# Side-chain preferences of a minibinder against RidA

The minibinder covers a surface of the enamine deaminase RidA made up of a proline-rich loop, a helical stretch rich in basic residues, and the loop that follows it. The structures and binding outcomes described here are computed, not measured.

Target sequence: MSDGNGNSSGVERINPPHLAPPTGFSHAVRTTAPGTLVFLAGQTALDSTGRIVGDGIVEQFERALGNLLEVAASAGAGPSDLTKLTVFAVDVADYRHHAKELGRVWKRLVGSDFPAMAVIGASRLWDEEALVEIDGIAVVR

Starting design: MTEHERKVRAVFAANPGWTASQLFLEMYYRAIKSDDDTEENFWDVLAIYRQLAMEIVAEHERQ

The two are predicted to dock like this:
């Protein structure tokens, strides 16, 4: 079978030239080869004892993203295999205020492979102390 | 020419095959790494970089 359009990872990140360049996400992610879908449960900044760790949104985001990446890895998916994420934040203004620090966390843990993403405000997350929750979808080949 | 435009043009000149999204991504990375204490709001700077990236790449493609 011929290699399709040269996407060796099986994932293509699509940013149409007539849409605004995205800030830290991809407009679309397409799988270009057969793969297995992995549906990742929402992760908050829970530690191994079930307690929310981190005093602010940056610390909690880092832990939640780390937990999500650990779950993905257990299913055979690395950071570049993430295709779609949704970030739920209790205070979107707080999230935006810390955008530089959140961007640095993302770069350190994930790098430049951006899933299709949204950040959505939520009045409250399941755990009262949670400021952010991240769920998503990965594709493993 | 503004200092922002000069910076974005210099990056594009070093990477002439980049799309606007690729060019903007580099400017985004420079913005999140920067500790400079400019008066400019982070989101305002990104909006400027985004518009410049789109304009500079479109200009080049017309040549």

Binder helix 2 runs from the target's proline-rich loop (P21, P22, T23) past target F114 to the basic stretch (K100, R104, K107). A short binder loop passes target K100, and helix 3 returns by target A99 and R96 to P21. Each variant is made from, and compared with, the working design, the best one so far. All mutations are in the binder.

## F24→Y and I32→V

With F24→Y and I32→V in helix 2, predicted binding is about the same. Tyrosine keeps the ring against target P21, P22 and T23 and adds a hydrogen bond to T23. The shorter valine still meets target G103 and R104 but no longer reaches K100. The effects may cancel or may both be small, and neither mutation is kept.

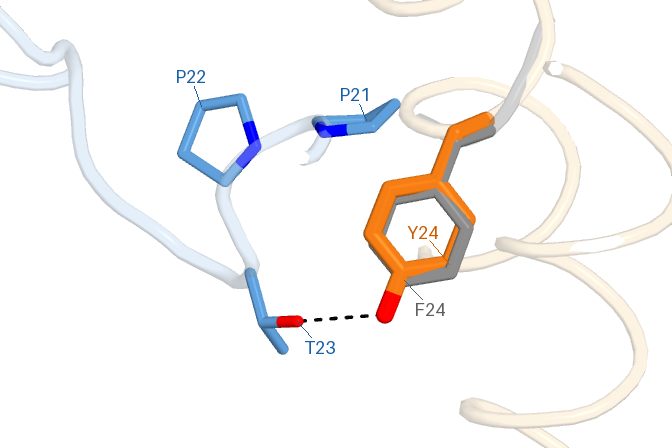
F24→Y beside target P21, P22 and T23, with the old side chain gray, the new one orange and target residues blue. In every panel, a dashed line is a polar contact in that particular model; some don't hold up in repeat predictions, and the text doesn't count them.

## I32→Q

I32→Q makes predicted binding much weaker. Isoleucine lies against target K100, G103 and R104, whereas the variant cannot be placed reliably. Glycine and the aliphatic stems of lysine and arginine probably form a nonpolar patch that suits an amide poorly. Isoleucine stays.

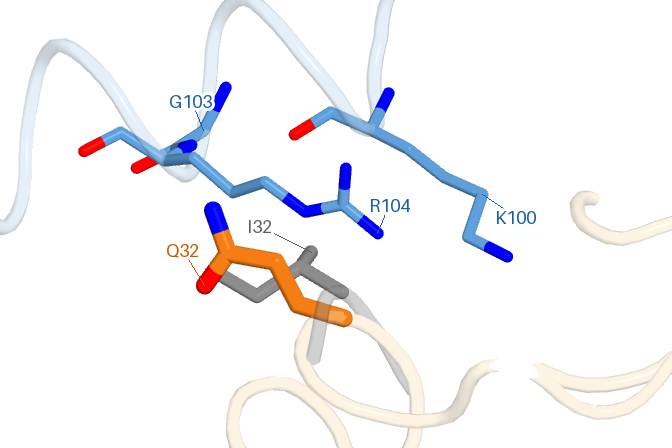
I32→Q, laid onto the earlier design's pose, with target K100, G103 and R104.

## F42→S

The variant carrying F42→S in helix 3 comes out behind in the prediction and is dropped. Phenylalanine rests on target A99 and K100; with serine, no dependable arrangement emerges. A small polar side chain presumably cannot replace the ring's packing.

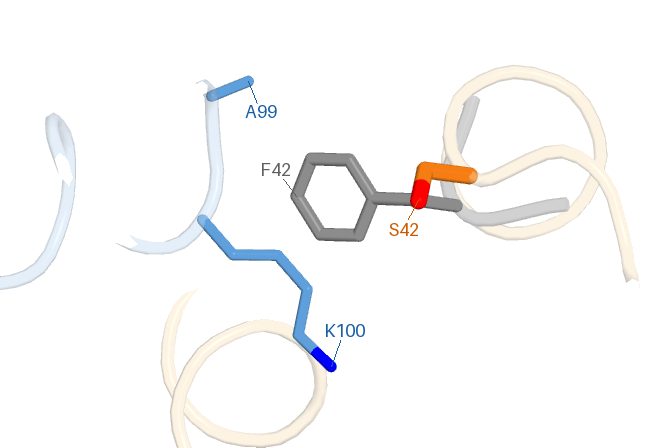
F42→S, superimposed on the earlier design's pose, beside target A99 and K100.

## S21→R and Y28→I

Predicted affinity falls sharply with S21→R and Y28→I in helix 2. Beforehand, serine grazes target N15, P21 and P22, and tyrosine leans on target T23. The variant's placement is uncertain, so crowding by arginine and loss of the ring are only possible explanations. The starting design remains the working design.

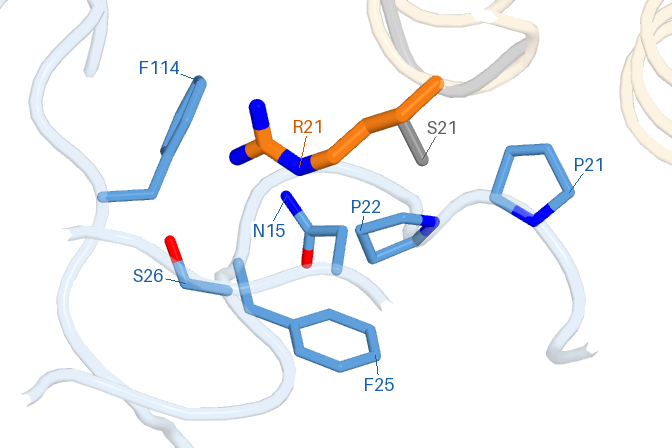
S21→R, laid onto the earlier design's pose, near target N15, P21 and P22.

## F24→Y and D37→V

Pairing F24→Y with the loop mutation D37→V makes predicted binding much stronger. Tyrosine again forms a hydrogen bond to target T23. Aspartate has no stable target contact, but with valine there is a backbone hydrogen bond to target K100, and binder E39 settles against target H97 and H98.

Since F24→Y brings no net gain alongside I32→V, valine may help here by reshaping the loop, although neither mutation is tested alone. Both enter the working design.

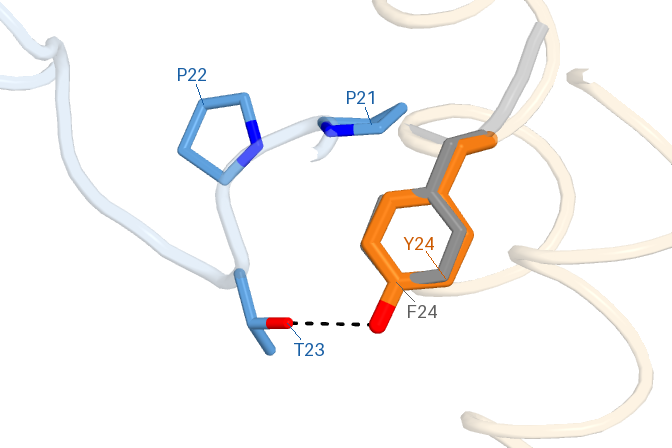
F24→Y with target P21, P22 and T23.

## Y28→F

The modelled interface deteriorates with Y28→F. Either ring sits against target T23, so the contacts do not explain the difference. Only the hydroxyl is removed, which suggests that it contributes, and tyrosine is retained.

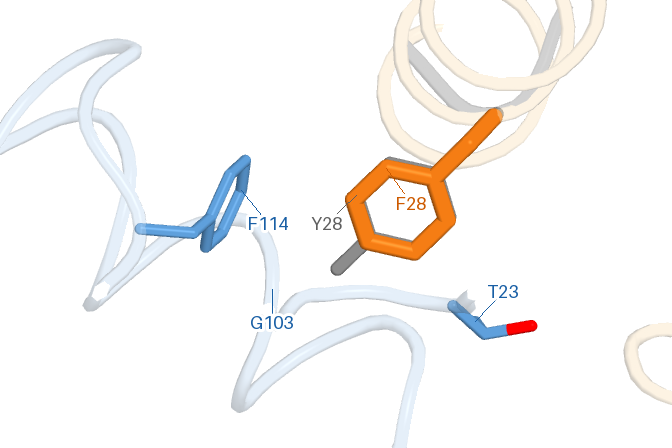
Y28→F among target T23, G103 and F114.

## K33→E

K33→E, at the end of helix 2, raises predicted affinity and is carried forward. Both side chains only brush target R104. With the contacts unchanged, a plausible reason is electrostatic: a negative charge replaces a positive one near the target's basic stretch.

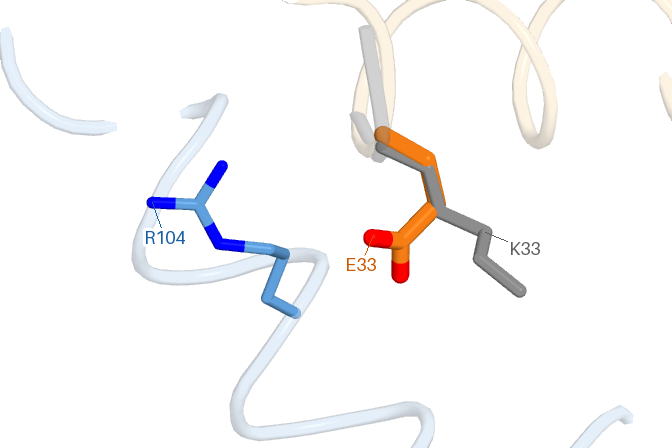
K33→E near target R104.

## V37→F and F42→H

Together, V37→F and F42→H weaken predicted binding, and neither is kept. Binder position 37 retains its backbone hydrogen bond to target K100, and histidine meets target A99 and K100 as phenylalanine does. The contacts leave the loss unexplained; either the more polar ring or the added bulk in the loop could be responsible.

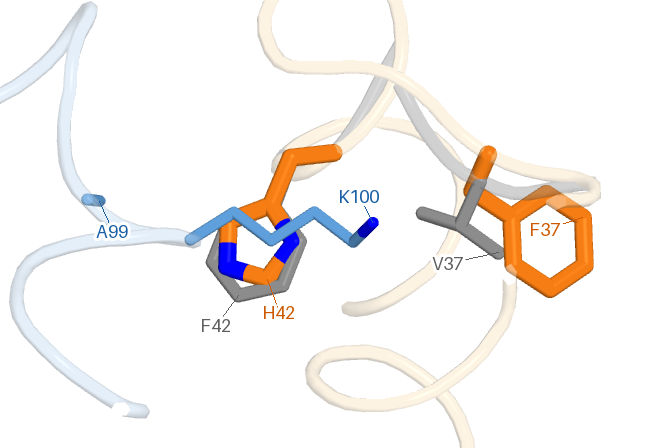
V37→F and F42→H beside target A99 and K100.

## L46→V and R50→V

The helix 3 variant with L46→V and R50→V comes out behind in the prediction. Binder position 46 gains firmer contact with target T23, but valine at 50, though still against target P21, cannot make arginine's hydrogen bonds to the P21 backbone and T23. Binder Y24 also loses its hydrogen bond to T23, and binder Y28 its packing there. These losses probably outweigh the new packing, and the pair is discarded.

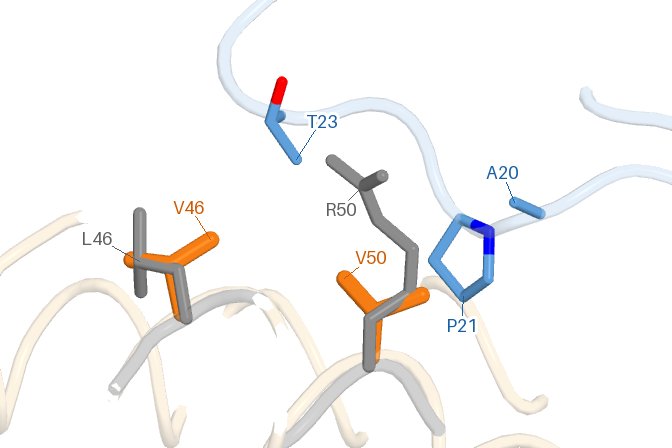
L46→V and R50→V with target A20, P21 and T23.

## V37→D and E39→D

Predicted affinity falls when V37→D is combined with E39→D. In the working design, E39 of helix 3 lies against target H97, H98 and K100 and forms hydrogen bonds to the target backbone at A99, K100 and E101, despite the like charge of E101. Neither aspartate holds a lasting target contact, so the loop's bond to K100 disappears too. Aspartate may be too short at 39, or the loop may shift. Valine and glutamate stay.

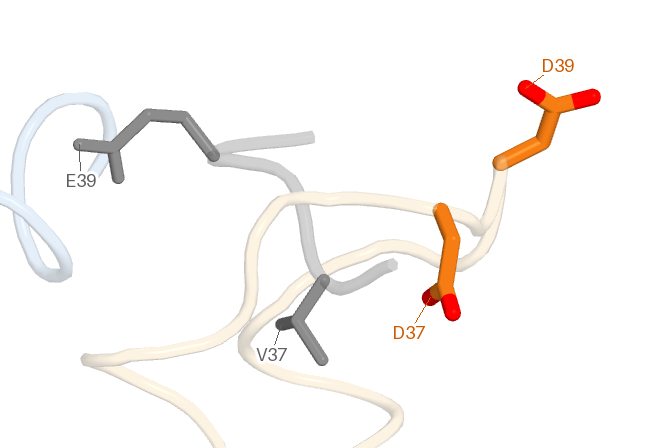
V37→D and E39→D, with the old binder laid onto the new pose and no target residue close enough to draw.

## A31→Q

A31→Q in helix 2 leaves predicted affinity essentially level. Both residues make only glancing contact with target K100, and although binder I32 loses its packing on that lysine, the position appears peripheral. The working design is unchanged.

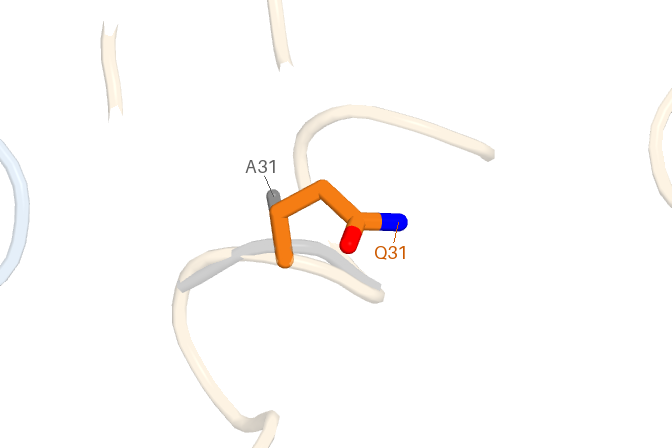
A31→Q, with no target residue near enough to be shown.

## L25→K and Y29→V

The modelled interface improves with L25→K and Y29→V in helix 2. Lysine preserves leucine's contact with target F114 and also reaches target S112, forming a hydrogen bond to its backbone. Valine keeps target K107 but gives up tyrosine's contacts with S112 and F114, perhaps making room for the lysine.

Elsewhere, binder S21 gains target N15 and binder Y28 gains F114, while binder E39 loses target H97 and its bond to the A99 backbone. Both mutations are adopted, their separate contributions unresolved.

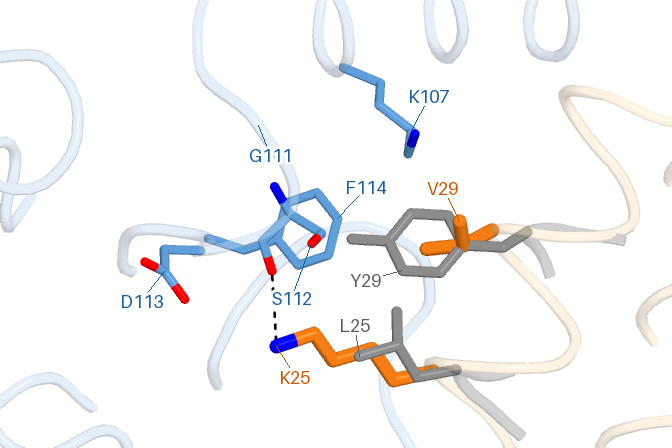
L25→K and Y29→V with target K107, S112 and F114.

## Y24→F and Y28→H

Y24→F with Y28→H gives much weaker predicted binding. Phenylalanine still covers the proline-rich loop but lacks the hydrogen bond to target T23. Histidine keeps T23 while losing target G24 and F114. Binder K25 also leaves F114, and its new salt bridge with target D113 apparently does not compensate. Both tyrosines are retained.

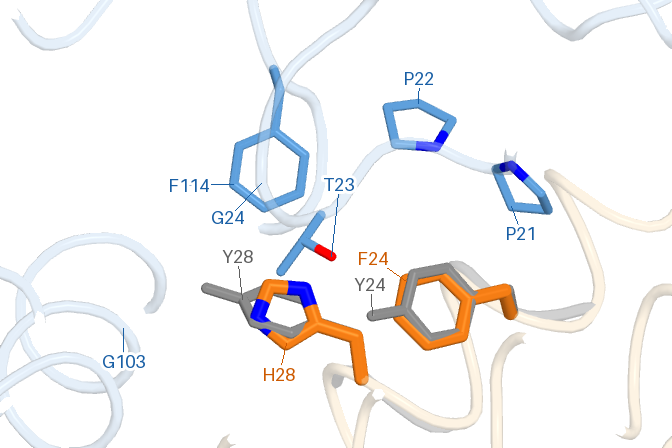
Y24→F and Y28→H among target P21, P22, T23, G24 and F114.

## Y24→W and I32→T

With Y24→W and I32→T, the modelled interface deteriorates markedly, and the variant is set aside. Tryptophan trades the hydrogen bond to target T23 for one to the P22 backbone. Binder S21 loses its packing and binder R50 its bond to target P21, possibly because the larger ring displaces them. Threonine touches target G103 and makes a backbone hydrogen bond to K100, but lacks isoleucine's contacts with R104 and K107. Either mutation could dominate.

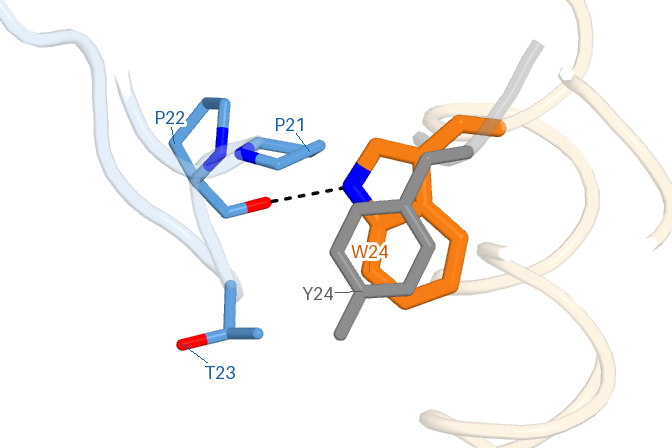
Y24→W beside target P21, P22 and T23.

## S21→F and K25→N

S21→F and K25→N lower predicted affinity. Phenylalanine keeps target N15 but moves from P21 to P22. Asparagine, probably too short to stand in for lysine, loses target S112 and only skims F114. The loss cannot be assigned to either mutation alone, and neither is kept.

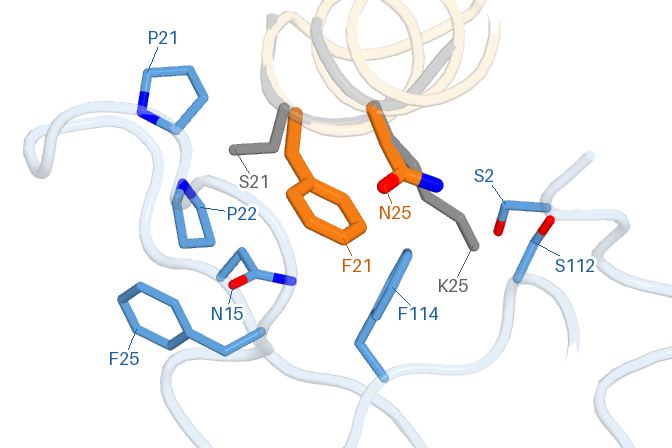
S21→F and K25→N with target N15, P21, P22, S112 and F114.

## I32→E

The I32→E variant comes out far behind in the prediction and is not adopted. Glutamate keeps target G103 and makes a backbone hydrogen bond to R104, but loses isoleucine's packing against R104 and K107. Despite the surrounding positive charge, this spot seems to need nonpolar surface.

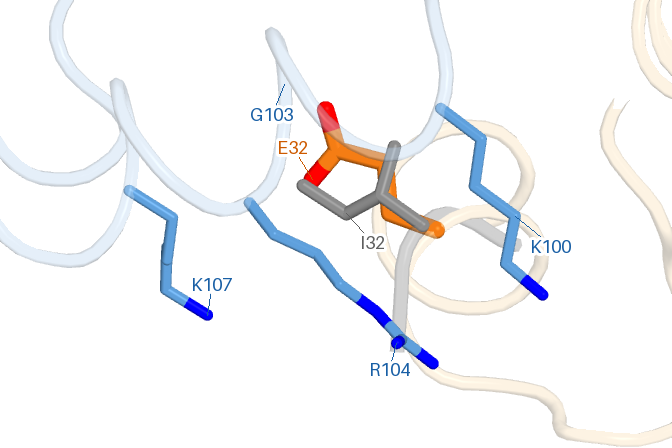
I32→E among target K100, G103, R104 and K107.

## The design with F24→Y, L25→K, Y29→V, K33→E and D37→V

The best design of the series carries these five mutations. It comes out far ahead of the starting design in the prediction, and its interface is modelled with confidence.

Final design: MTEHERKVRAVFAANPGWTASQLYKEMYVRAIESDDVTEENFWDVLAIYRQLAMEIVAEHERQ

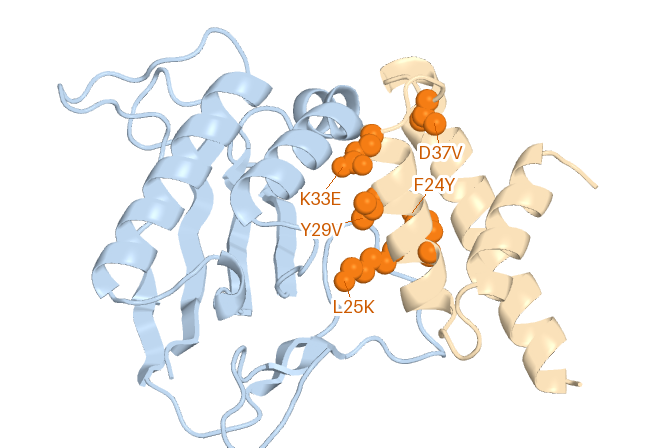
The whole final complex, with the target pale blue, the binder pale orange and side chains that differ from the start as orange spheres.

At the target's proline-rich loop, the predictions favor side chains that combine packing with a polar group: tyrosines at binder positions 24 and 28, and arginine at 50. Toward target S112, F114 and K107, they favor lysine at 25 paired with valine at 29.

Along the basic stretch, they favor nonpolar packing from binder I32 and F42, with glutamates nearby. In the final model, binder E33 forms a salt bridge with target K107, while binder E39 bonds to the target backbone and the loop carrying V37 holds target K100. Binder S34, W43 and M54 also make contact but are never varied.

The predictions argue against polar or charged residues at 32, serine at 42 and removal of the hydroxyl at 28. Less certainly, because those mutations come in pairs, they also disfavor bulk at 21 and shortening of binder K25, E39 or R50.